# Mutating a minibinder against a bacterial GxxExxY protein

The target, a bacterial GxxExxY protein: MSTGSLIHSEISKAIIGSAMTVLNTLKPGLSEKAYENALVIELRKRGHQVNQQKRHDVFYDGILIDTLIPDMIVDELVIADPKVKDDFTPTDQAQVIGYLAISGLKLALLLNFKHADLQWKRVVR

The starting minibinder: RIIYEKYADDPRAFLEFALEYAGDDAEDEFYQWYMYRNRKNGKSQEEIFEEADEELEKLVEEIEEEE

In silico complex, binder last:
């Protein structure tokens, strides 16, 4: 077992730290979209590339059947998915696993801004 | 988390537990344990997170050197 091989650890650390700064600045009680937009701003201030609401088309036998739009992709490598809810659910995890499968990416972060302290969960495909 | 209290004074022991039982989630478990343990130190969540990262890095290096 290798403890030094965590996937995209520097990017995930930056996302979590930026989200903590956003939550500490704005406090709980705003909309999910407000925290999403603030996180995009904070990450860009720290020098990260952020693709917000990037469209990913899903095909079956060459036919477009769906379009998936993750909230943000950081440095083209990590999906960040802001939430405002009491707790994460299996549905939240299934959604981001779907995003990872379609985008070809391997790491997503669920980020919950509901409470005074940030909650996060790493989802690896 | 009941397990957080079992290892309250031993970051190395907690990390070794997390690596065995949480696998790929071990790093996040370590951060959450460290944040819980230090939540009353008058520091922001972000400051405690940075401290946890420094401690984790140190411990990971120590474990890898022992291999």
């Amino acid at each position: 077992m290798s403890t030094g091989s965590l996937i995209h650890s520097e990017i995930s650390k930056a996302i979590i730290g930026s989200a903590m700064t956003v939550l500490n600045t704005l406090k709980p009680g705003l909309s999910e979209k407000a925290y999403e937009n603030a996180l995009v701003i904070e990450l860009r201030k720290r020098g990260h590339q952020v693709n917000q609401q990037k469209r990913h088309d899903v095909f079956y036998d060459g036919i477009l059947i769906d379009t998936l739009i993750p909230d943000m992709i950081v440095d083209e490598l990590v999906i960040a998915d802001p939430k405002v809810k009491d707790d994460f659910t299996p549905t939240d995890q299934a959604q981001v696993i779907g995003y990872l499968a379609i985008s070809g990416l391997k790491l997503a972060l669920l980020l919950n801004f509901k409470h005074a302290d940030l909650q996060w969960k790493r989802v690896v495909r | 988390r009941i397990i957080y209290e079992k290892y309250a004074d031993d970051p190395r022991a907690f990390l070794e537990f997390a690596l065995e039982y949480a696998g790929d989630d071990a790093e996040d478990e370590f951060y959450q344990w460290y944040m819980y343990r230090n939540r009353k130190n008058g520091k922001s969540q972000e400051e405690i997170f940075e401290e946890a990262d420094e401690e984790l890095e140190k411990l990971v290096e120590e474990i890898e050197e022992e291999e």

All structures and binding outcomes here were computed, not measured.

## D28Q and M35F

Both mutations fell in binder helix 3. The starting design had no reliable docked position, so neither old residue had known contacts. The mutant was predicted to perform about like the start, which remained the incumbent. Its placement was equally uncertain.

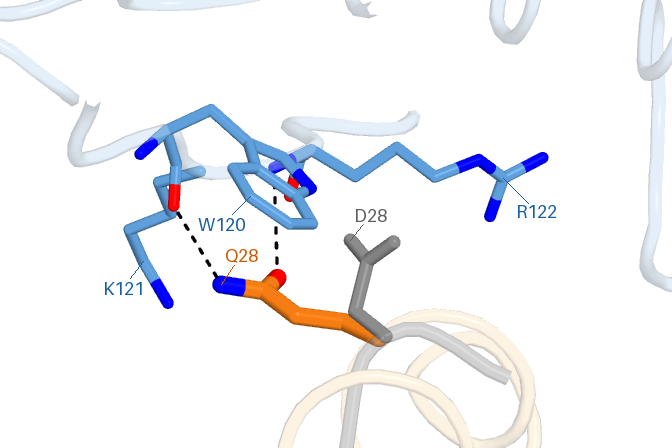
D28Q near target W120, K121 and R122, with the old side chain gray, the new one orange and target residues blue. Throughout, dashed lines are the polar contacts of just the one model drawn; the text goes by what most predictions agree on, which may be fewer bonds.

## E27N, Q45M and E50D

These mutations removed a charge in helix 3 and, in helix 4, replaced an amide and shortened an acid, all at positions without established contacts. Of the two designs, the incumbent was the better predicted binder. Neither docked convincingly, so contacts could not explain the difference.

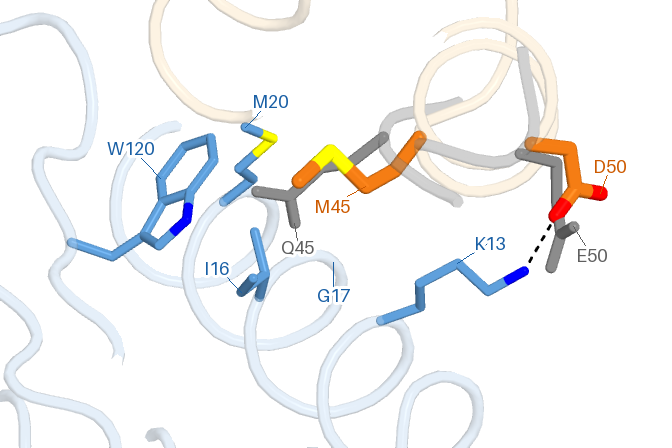
Q45M and E50D near target K13, I16, G17, M20 and W120, with the old binder laid onto the new pose.

## F49Y

This mutation added a hydroxyl to a helix 4 ring whose partners were still unknown. It left predicted binding about unchanged and was set aside. The pose remained unresolved.

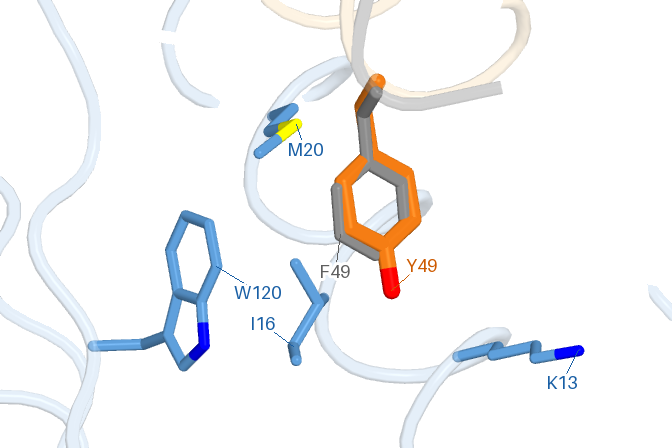
F49Y near target K13, I16, M20 and W120.

## E27R, D53S and E64N

Three acidic binder residues, none reliably placed against the target, became basic or neutral. The mutant performed much like the incumbent in prediction and was not kept. Reducing the negative charge this way produced no dependable pose.

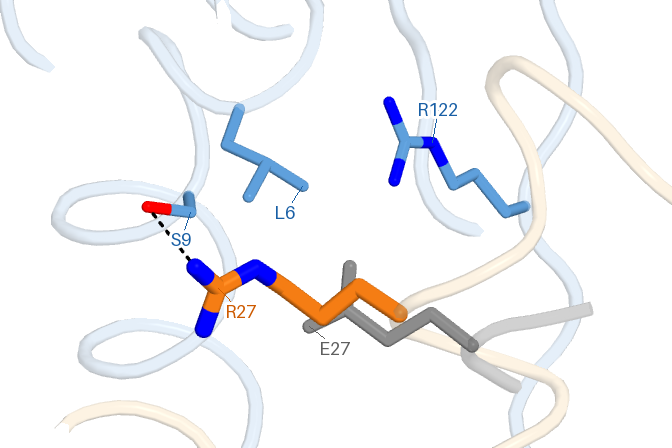
E27R near target L6, S9 and R122.

## Y31L

Binder Y31, in helix 3 and without assignable contacts, became a smaller, aliphatic leucine. The mutant was by far the better predicted binder and became the incumbent.

A credible pose emerged, with L31 just grazing target W120. Binder D28, Q32, M35 and F49 also met that tryptophan, while helix 4 lay along the target helix bearing K13 and M20. Since L31 itself touched so little, the gain probably came from removing a ring that kept its neighbours from settling around W120.

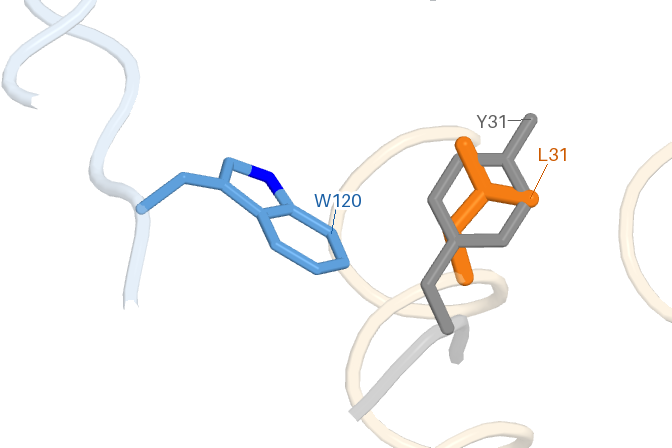
Y31L beside target W120.

## D53Q and V60E

In helix 4, binder D53 formed a salt bridge with target K13, and V60 brushed target T3. Mutating both weakened predicted binding, and the incumbent stayed.

Q53 still rested against K13 but lacked the charge for a salt bridge, while E60 leaned on T3. Binder E46 also lost hydrogen bonds to target N24 and the T21 backbone. These losses may have mattered, but neither mutation could be blamed individually.

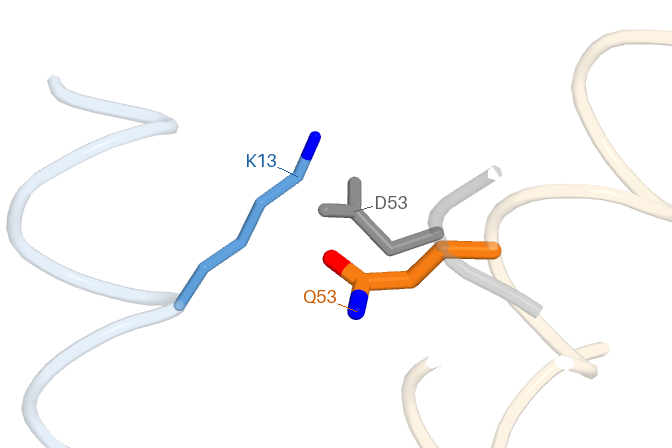
D53Q beside target K13.

## D28W

Binder D28, in helix 3, hydrogen-bonded to target W120 and lay against R122. The mutant bearing tryptophan there was predicted to underperform the incumbent and was dropped.

W28 reached target S12, K13, I16 and R122, and binder E27 gained a salt bridge to K13. However, binder D28's hydrogen bond was gone, Q32 and M35 lost interactions with W120, and Q45 lost its bond to target N24. The bulky ring apparently shifted the binder, trading specific bonds for less useful surface contact.

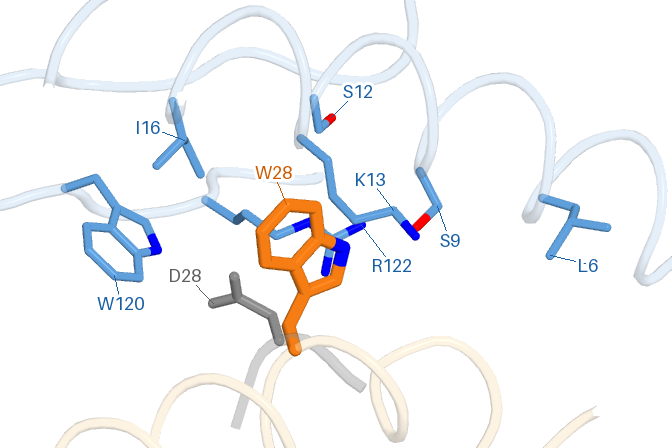
D28W among target L6, S9, S12, K13, I16, W120 and R122.

## M35V, F49Y and D53Q

Binder M35 rested on target W120, F49 covered K13, I16, G17, M20 and W120, and D53 paired with K13. Between the triple mutant and the incumbent, the prediction favored the mutant, and all three mutations were carried forward.

The smaller V35 only skimmed target M20. Y49 kept the ring's partners except K13, which Q53 still touched without a salt bridge. Elsewhere, binder D25 and D28 gained salt bridges to target K121 and R122 respectively, and D28 settled against W120. Helix 3 may have fitted the target strand better, though no single mutation could be credited. Evidently the charge pair with K13 was dispensable in this combination.

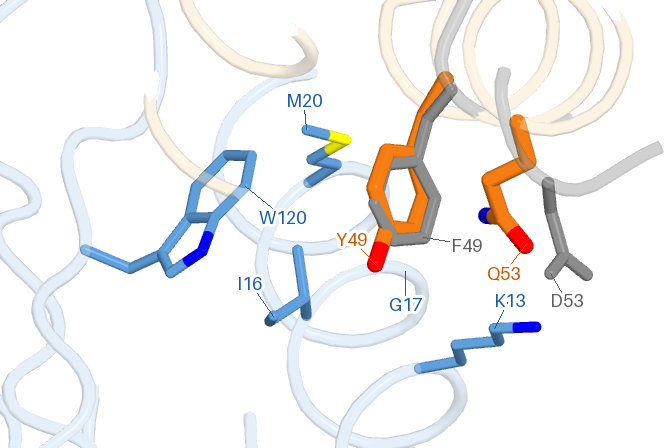
F49Y and D53Q against target K13, I16, G17, M20 and W120.

## E46Y

Binder E46, in helix 4, lay over target G17, hydrogen-bonded to T21 and formed a salt bridge with the target's R46. Tyrosine there weakened predicted binding and was rejected.

Y46 kept only the G17 contact, which binder Y49 now lost. The likely cost was replacing a carboxylate that suited both a hydroxyl and a positive charge with a neutral ring that engaged neither.

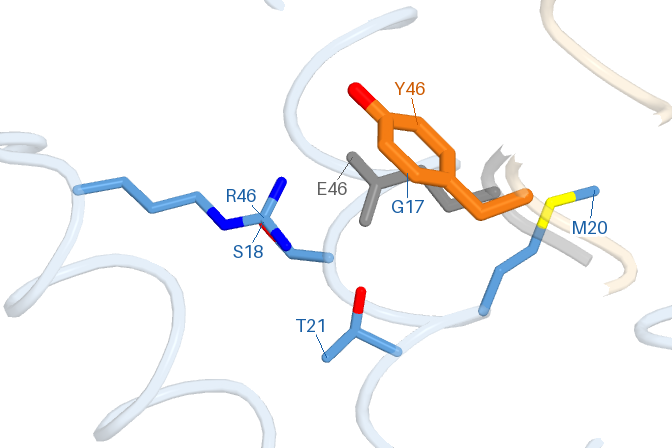
E46Y near target G17, S18, M20, T21 and R46.

## L31F and Q45E

Binder L31 now sat against target W120. Binder Q45, in helix 4, touched target M20 and D117 and hydrogen-bonded to the backbone of A116 and L118, while its own backbone bonded to N24. The double mutant was predicted to fall far below the incumbent, which stayed.

The pose became unreliable. Glutamate cannot donate hydrogen bonds as glutamine does, and would bring negative charge near target D117. Phenylalanine also restored a ring at position 31, so either mutation could have been responsible.

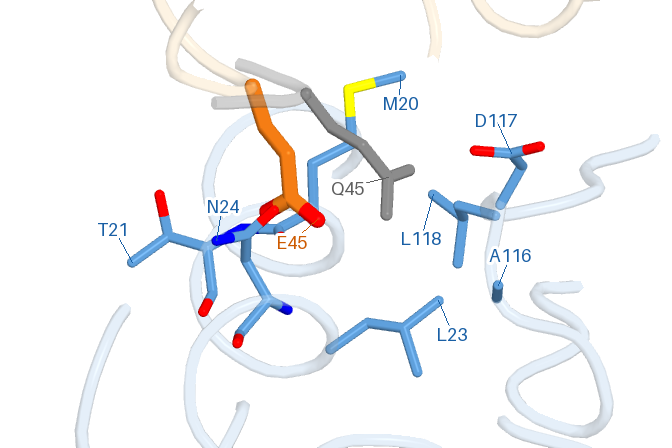
Q45E near target M20, N24, A116, D117 and L118, with the mutant laid onto the earlier pose.

## R1Q, Q45H and Y49W

Binder R1, at the chain's start, had no lasting target contact. Q45 bonded to the target's A116–L118 loop, and Y49 covered target I16, G17, M20 and W120. The incumbent was much the better predicted binder and was retained.

The mutant could not be placed with confidence. Histidine may have missed glutamine's bonding geometry, or tryptophan may have overfilled the tyrosine's site.

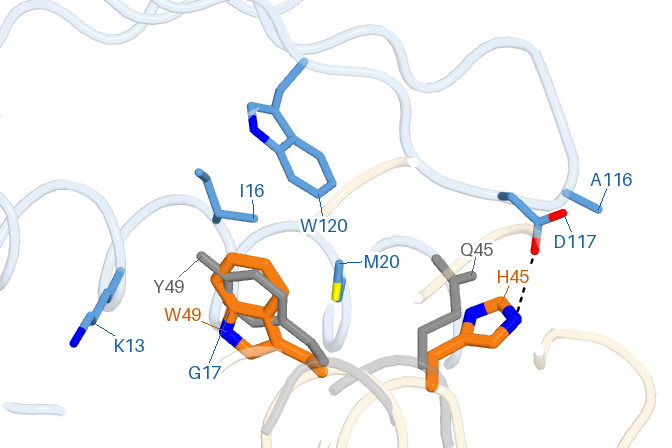
Q45H and Y49W near target I16, G17, M20, A116, D117 and W120.

## V60E

Binder V60, late in helix 4, made only glancing contact with target T3. On its own, V60E left predicted binding essentially unchanged and was not adopted. E60 brushed target M1, S2 and T3, suggesting a peripheral position with room for a charge but little to gain from one.

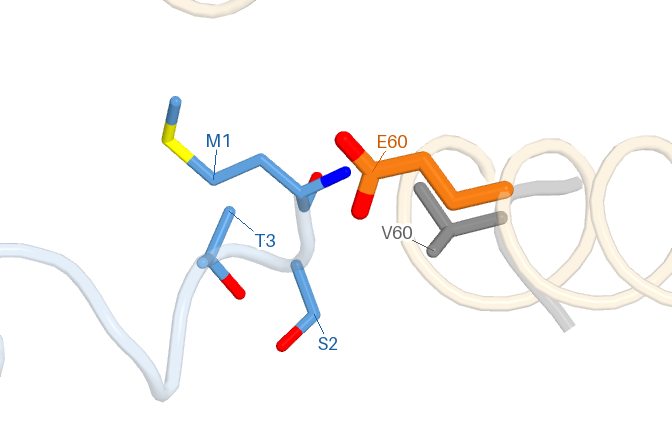
V60E beside target M1, S2 and T3.

## R39Q, Q45W and Y49F

Binder R39, in a loop, grazed target D117, while Q45 held the A116–L118 loop and Y49 lay between target M20 and W120. The mutant badly underperformed the incumbent in prediction and was discarded.

No trustworthy pose remained. Phenylalanine at 49 had supported docking earlier, so suspicion fell mainly on Q45W, a large ring replacing a slender amide, although R39Q may have contributed.

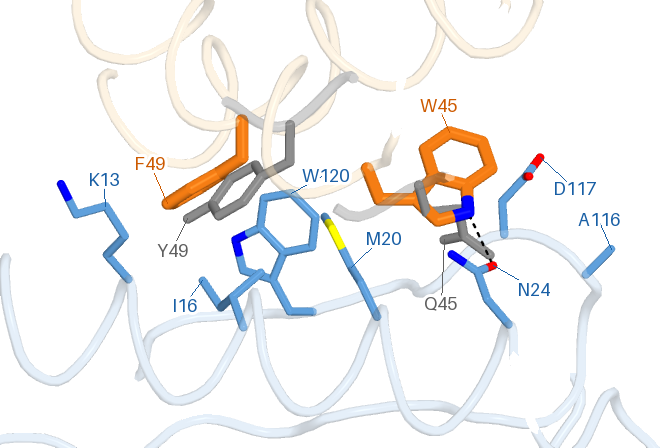
Q45W and Y49F near target I16, M20, N24, A116, D117 and W120.

## Y21N and Y36W

Binder Y21, in helix 2, made no consistent target contact, and Y36, in helix 3, lightly touched target D117. The better predicted binder was the mutant, which took over as incumbent with both mutations.

N21 stayed off the interface, and W36 still only grazed D117. The contacts did not explain the gain or reveal which mutation produced it.

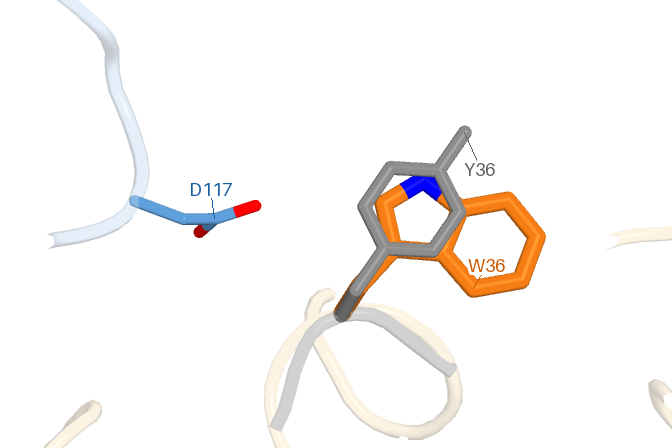
Y36W beside target D117.

## W33F, I48L and V60E

Binder W33 in helix 3 and I48 in helix 4 had no persistent target contacts, while V60 brushed target M1. Together the mutations weakened predicted binding, so none was kept.

F33 and L48 remained off the interface, while binder E60 and L19 came to rest on M1. Because V60E alone had been neutral in an earlier incumbent, altered packing within the binder was a plausible but unproven cause.

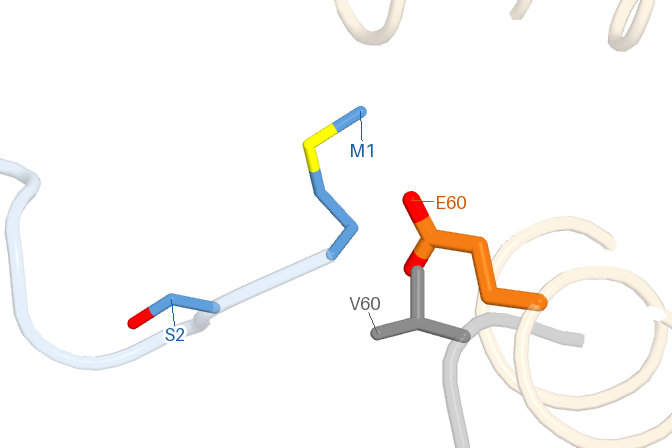
V60E beside target M1 and S2.

## V35S, Q45I and L56F

Binder V35 skimmed target M20, Q45 bonded to the A116–L118 backbone and touched M20, N24 and D117, and L56 lay against target T3. The mutant was predicted to perform far worse than the incumbent and was rejected.

Docking again became uncertain. Isoleucine has no side-chain hydrogen-bonding groups, so losing the Q45 amide was a likely cause, though the other mutations could not be excluded.

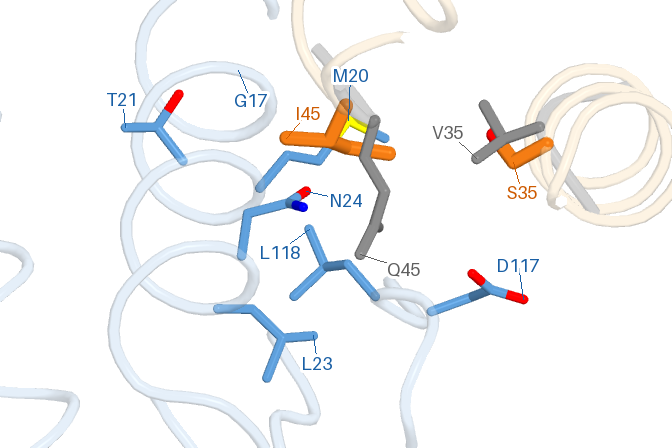
Q45I and V35S near target M20, N24, D117 and L118, with the mutant laid onto the earlier pose.

## The resulting design

The best design carried Y21N, Y31L, M35V, Y36W, F49Y and D53Q. It had a confident modelled interface and was predicted to bind far better than the start.

Its sequence: RIIYEKYADDPRAFLEFALENAGDDAEDEFLQWYVWRNRKNGKSQEEIYEEAQEELEKLVEEIEEEE

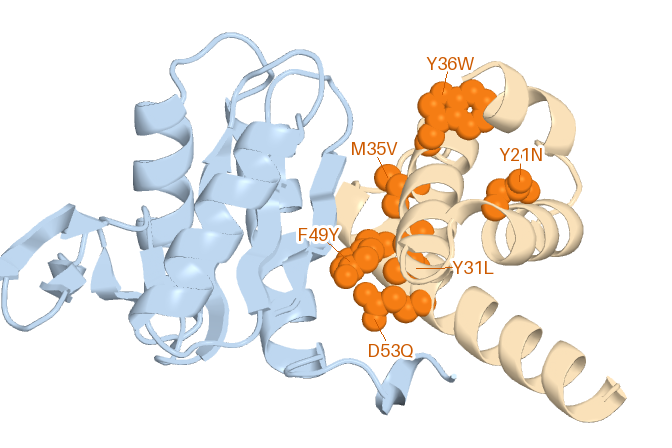
The final complex, with the target pale blue, the binder pale orange and side chains that differ from the start as orange spheres.

## What this target wants

The predictions favored a close fit of binder helix 3 around target W120: leucine rather than tyrosine at 31, Q32 bonding to the W120 backbone, and aspartates at 25 and 28 pairing with target K121 and R122.

On helix 4, they favored glutamine at 45 for the target's A116–L118 backbone, glutamate at 46 for target T21 and R46, and tyrosine or phenylalanine at 49 over target I16, G17, M20 and W120. Neutral Q53 sufficed to hydrogen-bond with target K13. Binder E27, L56 and E57 added contacts at target T3, while position 60 seemed to matter little.

The predictions argued against large aromatic residues at binder positions 28, 31 and 46, and against replacing Q45. Every mutant lacking that glutamine fared worse, although each also carried other mutations.